# Side-chain substitutions in a minibinder against a YbaB/EbfC protein

The target was a YbaB/EbfC DNA-binding family protein from Rhodococcus.

Target sequence: MDTNQTIPVTATAQNAAGTIRVRATDEGLPIDLRIDPRELRFGAAQLAEAIVALNRRAALEAAILRREQLSAQGVHSDVLDRMGMPTRDDLPDLEHDEGGHGTHPTWMHRPL

Starting binder sequence: SKELKKQYKKLANVLIDKMLASLIASSASSSSSSSESEIEKKKRELRDRISSLIHRIEEQLKEEEEEQ

Folding the sequences together gives this model.
């Protein structure tokens, strides 16, 4: 009975200042956008680049949640891998382990 | 406020261009068959969504200005 939900998986991402927030589906479609008007001071093109980057991150998080949902329903990880479903290792900073040794841009976490 | 509306229109156009380019690049790496109809549907959906989202932001800011 509780498995009859068909609500699409979505996730949000925001910039460090909290002035831009994007919600996206696991397919990459933005469904919500909040912008502090101060962000327009730097021009629409620069703001658009920030929104695109956040949308990509939100979509990745949504896809990870979708993979976890499928795994909880019994889909084997081999199948999920062949579908190209991301894991939390594909997210920088969320797993706390700095995302792996081979692709870690450690400068992203370090103060200058 | 007129300047703000102008900037939101510019933002919507730039977002549409950038996100369509991202969609096309991702599709080019994954498909080589009769996918142009599917790509056009995705382009239309993305354009409509971005326009709607920017419209909502404009309306929310307008309402905030009237409440002060």
């Amino acid at each position: 009975m509780d498995t009859n939900q068909t609500i699409p998986v979505t996730a949000t991402a925001q910039n460090a200042a909290g002035t831009i927030r994007v919600r996206a589906t696991d397919e990459g479609l933005p469904i919500d956008l909040r912008i502090d008007p101060r962000e327009l001071r730097f021009g629409a093109a620069q703001l658009a680049e920030a929104i695109v980057a956040l949308n990509r991150r939100a979509a990745l998080e949504a896809a990870i949640l979708r993979r976890e949902q499928l795994s909880a329903q019994g889909v084997h990880s081999d199948v999920l891998d062949r579908m190209g479903m991301p894991t939390r290792d594909d997210l920088p900073d969320l797993e706390h382990d700095e995302g792996g040794h081979g692709t870690h841009p450690t400068w992203m976490h370090r103060p200058l | 406020s007129k300047e703000l509306k102008k900037q939101y229109k510019k933002l919507a156009n730039v977002l549409i261009d950038k996100m369509l380019a991202s969609l096309i690049a991702s599709s080019a790496s994954s498909s080589s068959s009769s996918s142009e109809s599917e790509i056009e549907k995705k382009k239309r959906e993305l354009r409509d969504r971005i326009s709607s989202l920017i419209h909502r932001i404009e309306e929310q800011l307008k309402e905030e200005e009237e409440e002060q």

Nothing was measured in a laboratory: every structure was computed, and every effect was judged from the predicted interface.

## 1. Gln7Val/Leu11Ser/Glu45Arg/Arg56Phe

With the starting binder as the template, Gln7Val/Leu11Ser/Glu45Arg/Arg56Phe was predicted to be strongly deleterious. In binder helix 1, Gln7 had touched target Leu40, and Leu11 had nestled among target Ala44, Leu47, Ala48 and Ile51. In helix 2, Glu45 had met target Leu29, and Arg56 had formed a salt bridge with target Asp32. The variant could not be placed reliably, perhaps because it gave up both a hydrophobic anchor and a charge pair.

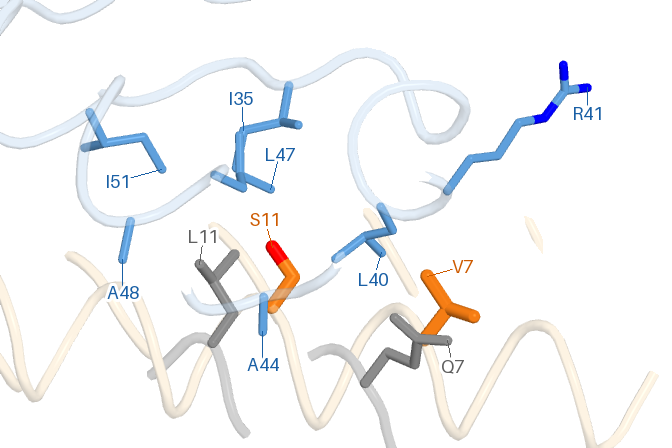
Leu11Ser and Gln7Val overlaid on the template pose near target Leu40, Ala44 and Ile51, with old side chains gray, new ones orange and target residues blue. Throughout, dashed lines are the polar contacts of just the one model drawn; the text counts only contacts that most of the models share.

## 2. Leu11Phe/Leu15Trp/Leu61Tyr

Leu11Phe/Leu15Trp/Leu61Tyr gave a predicted loss. In helix 1, Phe11 newly reached target Leu33, Ile35 and Leu40, and Trp15 reached target Pro30 and Leu33, but both positions left target Ala48. Tyr61 kept the leucine's contact with target Pro37, while binder Lys18 lost target Val52. The rings touched more of the surface, yet their bulk may have kept the helix from seating closely.

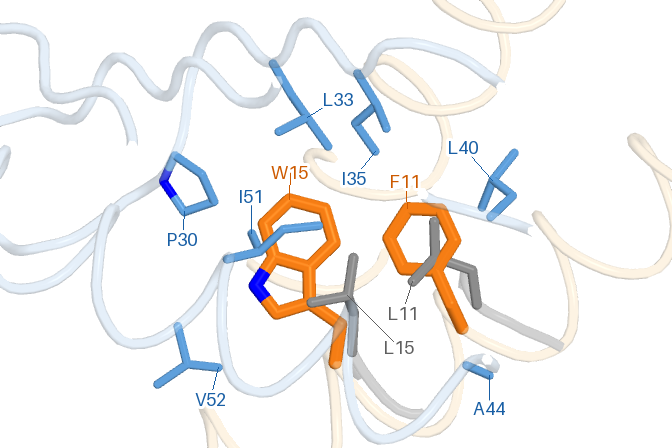
Leu11Phe and Leu15Trp beside target Pro30, Leu33, Ile35 and Ile51.

## 3. Leu11Ile/Leu15Ile/Lys18Tyr/Met19Ile

A large predicted loss followed Leu11Ile/Leu15Ile/Lys18Tyr/Met19Ile, and no dependable complex emerged. Both leucines had rested on target Ala48 and Ile51, Lys18 had paired with target Glu49, and Met19 had lain against target Pro30, Val52 and Asn55. Isoleucine is hydrophobic too, but branches closer to the backbone, so shape may have mattered, as may the missing salt bridge.

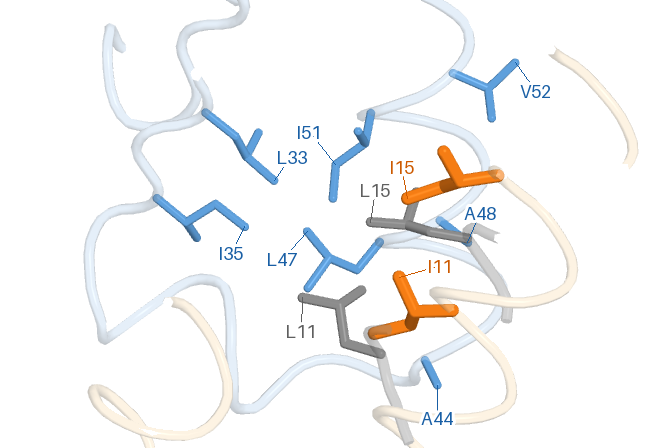
Leu11Ile and Leu15Ile facing target Leu47, Ala48 and Ile51.

## 4. Leu11Ala/Met19Trp/Ser22Leu/Arg56Glu

Leu11Ala/Met19Trp/Ser22Leu/Arg56Glu was predicted to be highly deleterious, leaving the binder's position uncertain. Alanine removed most of the Leu11 side chain, while Trp19 and the peripheral Leu22 added bulk farther along helix 1. Binder Glu56 put a negative charge where arginine had paired with target Asp32. A cavity, crowding or repulsion could each have contributed.

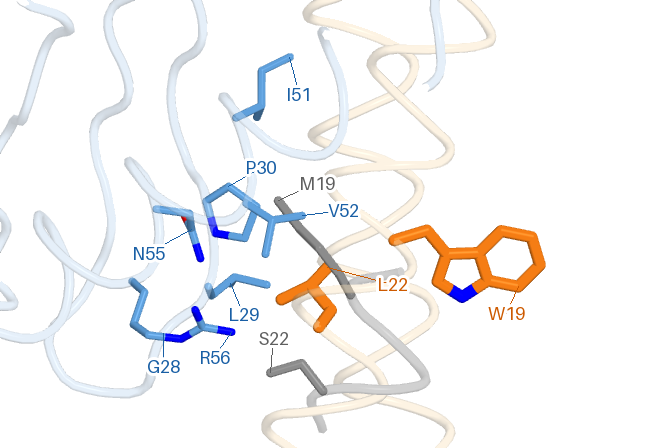
Met19Trp and Ser22Leu overlaid on the template pose near target Pro30, Val52, Asn55 and Arg56.

## 5. Gln7Leu/Tyr8Phe/Leu11Phe

The prediction for Gln7Leu/Tyr8Phe/Leu11Phe was neutral, and the template was retained. Phe8 lay against target Leu40 as tyrosine had, whereas Leu7 only grazed it. Phe11 exchanged target Ala48 for Ile35 and Leu40. Binder Leu23 gained target Gly28, but binder Lys18, Leu46 and Arg49 lost target Val52, Pro30 and Ile31, respectively. Phenylalanine at position 11 seemed tolerable here, with new contacts perhaps offsetting lost ones.

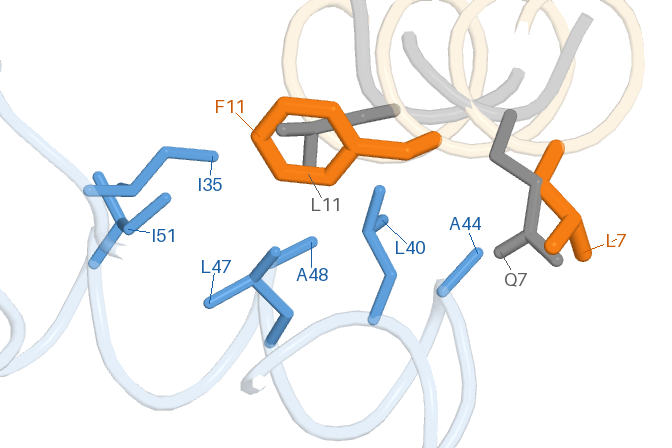
Leu11Phe and Gln7Leu with target Ile35, Leu40, Ala44 and Leu47.

## 6. Lys10Phe/Leu11His/Arg49Lys/Ile54Thr

Lys10Phe/Leu11His/Arg49Lys/Ile54Thr produced a large predicted loss, with no trustworthy arrangement of the chains. Lys10 had contacted target Ala44, Arg49 had stretched along target Leu29, Pro30 and Ile31, and Ile54 had brushed target Leu33. A polar histidine plausibly suited the hydrophobic surroundings of Leu11 poorly, although its effect could not be separated from the others.

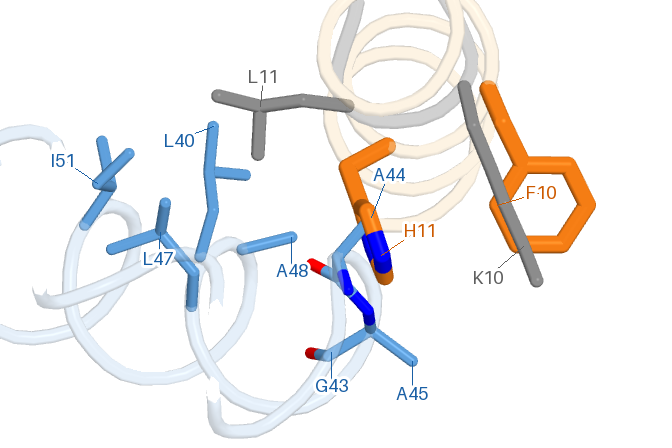
Leu11His and Lys10Phe overlaid on the template pose near target Ala44, Leu47 and Ala48.

## 7. Met19Leu/Arg49Asn/Ile57Asn/Glu64Ala

Met19Leu/Arg49Asn/Ile57Asn/Glu64Ala was predicted to be beneficial and became the template. Where Arg49 had simply lain against the target, Asn49 hydrogen-bonded to the backbone of target Pro30. Ile57 had made nonpolar contact with target Leu33 and Ile35, and Asn57 now hydrogen-bonded to their backbone. Leu19 kept target Pro30 and Val52 but not Asn55, position 64 stayed out of contact, and binder Gln7 left target Leu40.

An asparagine amide can both donate and accept hydrogen bonds, which suits exposed backbone along a strand or loop. That offered a likely reason for the gain, though no substitution was tested alone.

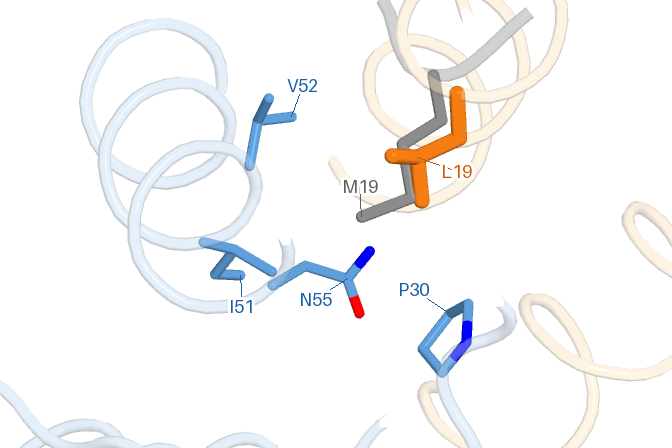
Met19Leu beside target Pro30, Ile51, Val52 and Asn55.

## 8. Ala21Glu/Leu46Arg/Asn57Leu/Gln60Glu

Against the new template, Ala21Glu/Leu46Arg/Asn57Leu/Gln60Glu brought a large predicted loss. Leu57 touched target Leu33 and Ile35, but its side chain could not hydrogen-bond to them, and binder Asn49 also lost its bond to target Pro30. Arg46 leaned on target Leu29, while Glu21 and Glu60 found no lasting partner. New packing elsewhere, such as binder Ile50 on target Pro30, apparently could not replace the backbone bonds.

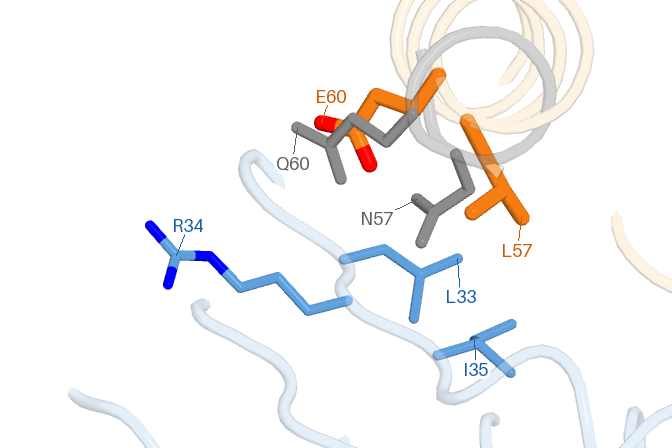
Asn57Leu and Gln60Glu along target Leu33, Arg34 and Ile35.

## 9. Gln7Asp/Lys10Gln/Leu11Tyr/Leu15Glu

Gln7Asp/Lys10Gln/Leu11Tyr/Leu15Glu was predicted to be severely deleterious, and its placement was unresolved. In the template, Gln7 had hydrogen-bonded to the backbone of target Ala44, and Lys10 had touched the same residue. Leu11 and Leu15 had covered target Ala48 and Ile51. Burying a hydroxyl and a carboxylate on that nonpolar patch would probably strip them of water without supplying new partners.

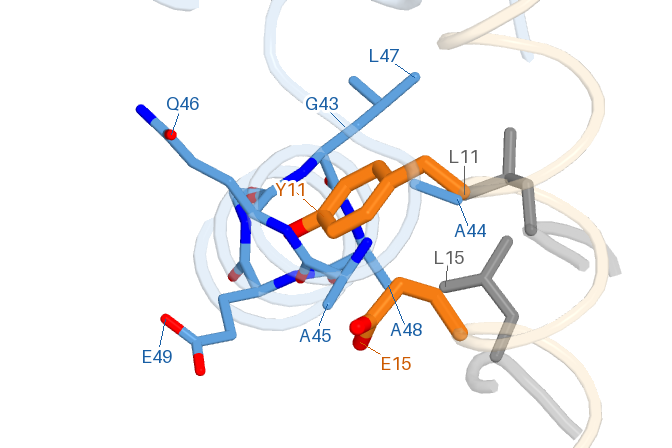
Leu11Tyr and Leu15Glu overlaid on the template pose near target Ala44, Leu47, Ala48 and Glu49.

## 10. Ser37Glu/Arg44Gln/Gln60Glu

Ser37Glu/Arg44Gln/Gln60Glu was predicted to be neutral and was not carried forward. Binder positions 37 and 44, in helix 2, had no stable contact before or after. Unlike the glutamine it replaced, Glu60 formed a salt bridge with target Arg34. Exposed charge pairs compete with water, which may explain why this one added little.

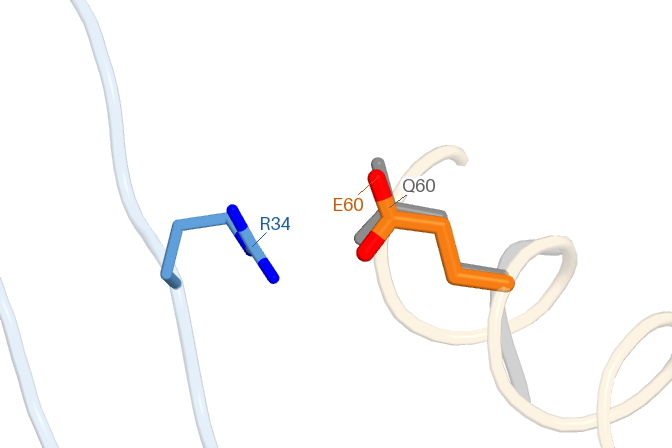
Gln60Glu next to target Arg34.

## 11. Leu15Met/Leu19Tyr/Ile54Glu

For Leu15Met/Leu19Tyr/Ile54Glu, the predicted loss was large, and the new contacts could not be established. Leu15 had sat on target Ala48 and Ile51, Leu19 on target Pro30 and Val52, and Ile54 at the fringe of target Leu33 and Ile35. A more flexible chain, a bulky phenol and a charge may all have matched these nonpolar surfaces less well.

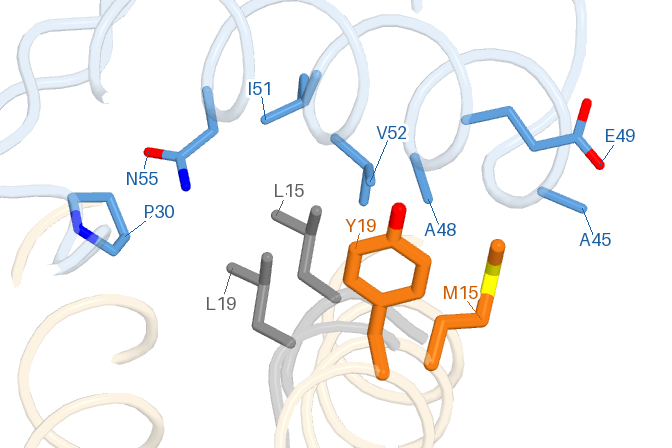
Leu15Met and Leu19Tyr overlaid on the template pose near target Pro30, Ala48, Ile51 and Val52.

## 12. Leu11Asn/Leu15Tyr/Asn49Asp/Asn57Ser

Leu11Asn/Leu15Tyr/Asn49Asp/Asn57Ser was predicted to be strongly deleterious and yielded no reliable binding geometry. Helix 1 gave up the leucines that had covered target Ala48 and Ile51. In helix 2, aspartate lacked the donor that Asn49 had offered target Pro30, and Ser57 was perhaps too short to reach the target strand. Both helices therefore probably suffered.

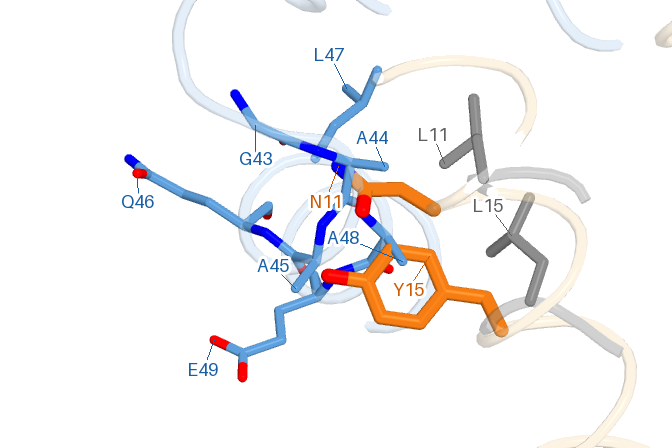
Leu15Tyr and Leu11Asn overlaid on the template pose near target Ala44, Leu47 and Ala48.

## 13. Leu15Val/Lys18Arg/Glu45Asp/Asn57Phe

A large loss was predicted for Leu15Val/Lys18Arg/Glu45Asp/Asn57Phe, whose orientation on the target remained doubtful. The substitutions at Lys18, on target Val52, and Glu45, near target Leu29, preserved charge. Likelier causes were Val15, with less reach toward target Ile51, and Phe57, with no amide for the backbone of target Leu33 and Ile35.

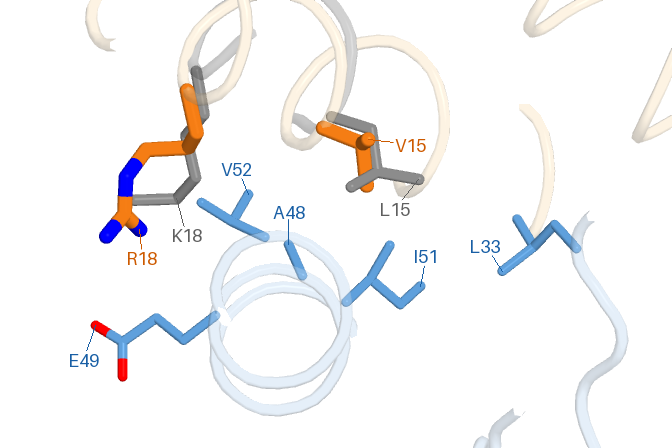
Leu15Val and Lys18Arg facing target Ala48, Glu49, Ile51 and Val52.

## 14. Tyr8Phe/Ser31Pro/Leu61Ser

Tyr8Phe/Ser31Pro/Leu61Ser gave a predicted gain and became the template. Phe8 still met target Leu40, Ser61 still met target Pro37, and binder Gln7 regained target Leu40. Binder Pro31 lay in a loop with no persistent target contact. Removing the tyrosine hydroxyl might have suited the nonpolar neighbor, and proline might have stiffened the loop, but the contacts did not clearly explain the gain.

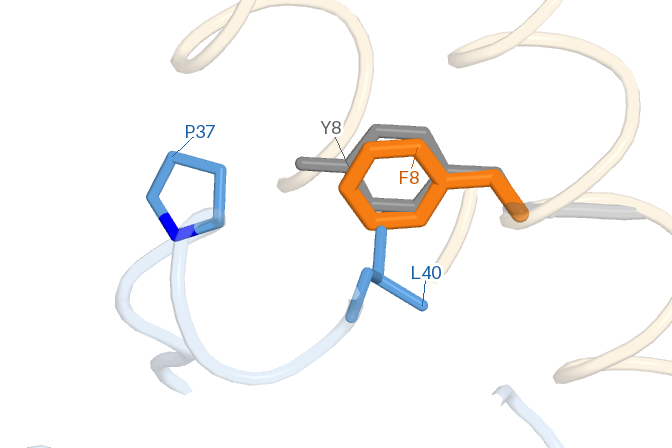
Tyr8Phe beside target Pro37 and Leu40.

## 15. Phe8Tyr/Val14Ile/Leu46Gln

Phe8Tyr/Val14Ile/Leu46Gln was predicted to be deleterious. Tyr8 stayed on target Leu40, and Ile14 added target Ala44 and Ala45 to the valine's contact with Ala48. However, Gln46 only skimmed target Leu29, where leucine had covered both it and Pro30, and binder Glu45 and Asn49 also left target Leu29. Loosening at this target loop may have outweighed the extra helix 1 packing.

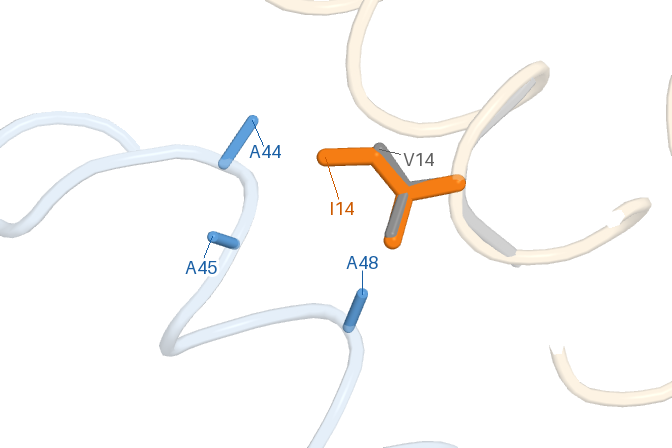
Val14Ile against target Ala44, Ala45 and Ala48.

## 16. Leu19Phe/Glu45His/Arg56Asp/Ser61Arg

A predicted loss accompanied Leu19Phe/Glu45His/Arg56Asp/Ser61Arg. Phe19 additionally reached target Asn55, while His45 and Arg61 maintained contact with target Leu29 and Pro37, respectively. Asp56 could not sustain the salt bridge to target Asp32, and binder Leu46 came away from target Leu29 and Pro30. Either the charge reversal or the disturbed loop packing could have been responsible.

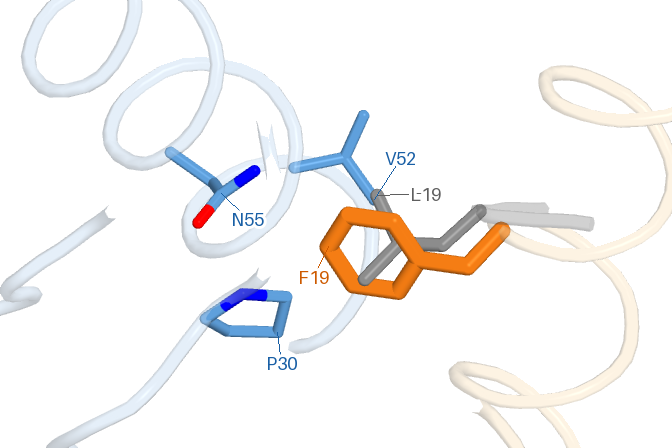
Leu19Phe among target Pro30, Val52 and Asn55.

## 17. Lys18Ala/Glu45Ala/Leu46Ile/Glu58Ile

Lys18Ala/Glu45Ala/Leu46Ile/Glu58Ile was predicted to be beneficial and took over as the template. Ala18 surrendered the salt bridge to target Glu49, Ala45 stayed on target Leu29, Ile46 made less contact than leucine had, and position 58 remained off the interface. The new contacts arose elsewhere: binder Leu4, Phe8 and Ile50 reached target Leu40, Ile35 and Pro30, respectively. Small, helix-favoring alanines may have let the binder settle more snugly.

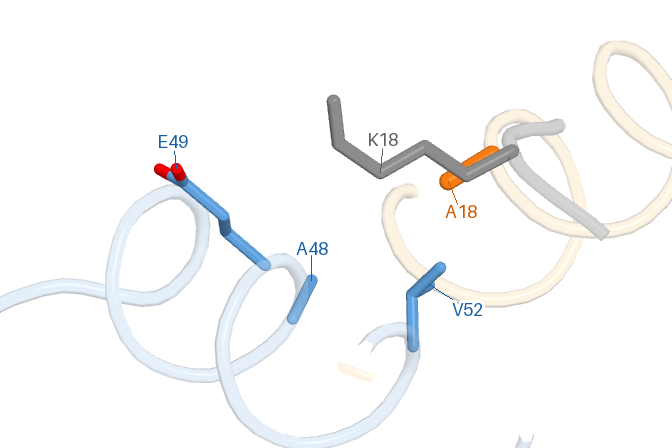
Lys18Ala opposite target Ala48, Glu49 and Val52.

## 18. Leu4Trp/Gln7Val/Leu11Gly/Leu15Phe

Leu4Trp/Gln7Val/Leu11Gly/Leu15Phe led to a large predicted loss, without a credible docked structure. Leu4 and Gln7 had shared target Leu40, while Leu11 and Leu15 had converged on target Ile51. Glycine removed the central side chain and tends to destabilize helices, and larger rings at binder positions 4 and 15 apparently could not compensate.

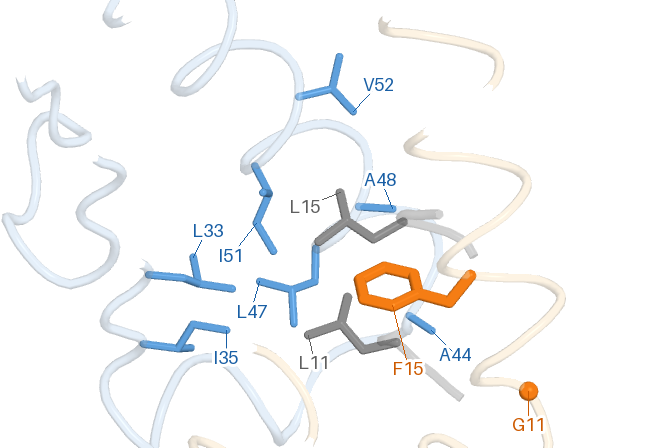
Leu15Phe and Leu11Gly near target Ala44, Leu47, Ala48 and Ile51.

## The final design and what the predictions favor

The best design was variant 17, a large predicted gain over the start that also carried the substitutions of variants 7 and 14.

Final binder sequence: SKELKKQFKKLANVLIDALLASLIASSASSPSSSSESEIEKKKRAIRDNISSLIHRNIEQSKEAEEEQ

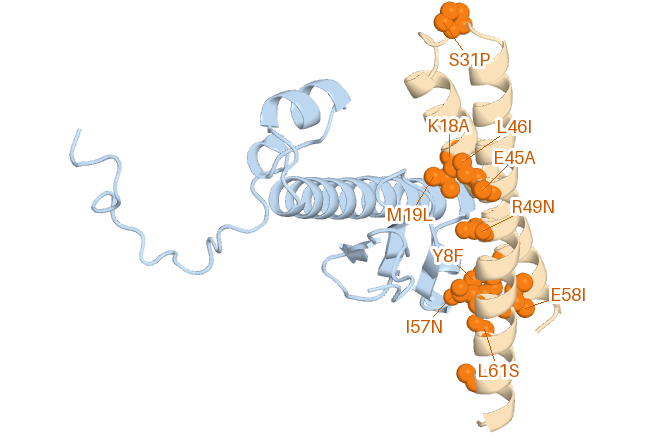
The whole final complex, with the target pale blue, the binder pale orange and side chains that differ from the start as orange spheres.

On binder helix 1, the predictions favored a closely fitting hydrophobic face: Leu11 and Leu15 against the target helix around Ile51, Leu19 on target Pro30 and Val52, and Leu4 and Phe8 by target Leu40. On helix 2, they favored Leu53 across target Pro30 to Leu33, Asn49 and Asn57 bonding to the target backbone, and a positive Arg56 opposite target Asp32.

The predictions argued against small or polar residues at binder position 11, aromatic bulk at 15 or 19, an acid at 56, and removal of the amide at 57. Every variant that replaced Leu15 was a predicted loss, whereas salt bridges to target Glu49 and Arg34 appeared dispensable. Because substitutions always came in groups, these preferences remain inferences, but together they favored well-fitted leucines and hydrogen bonds to the target backbone over added bulk.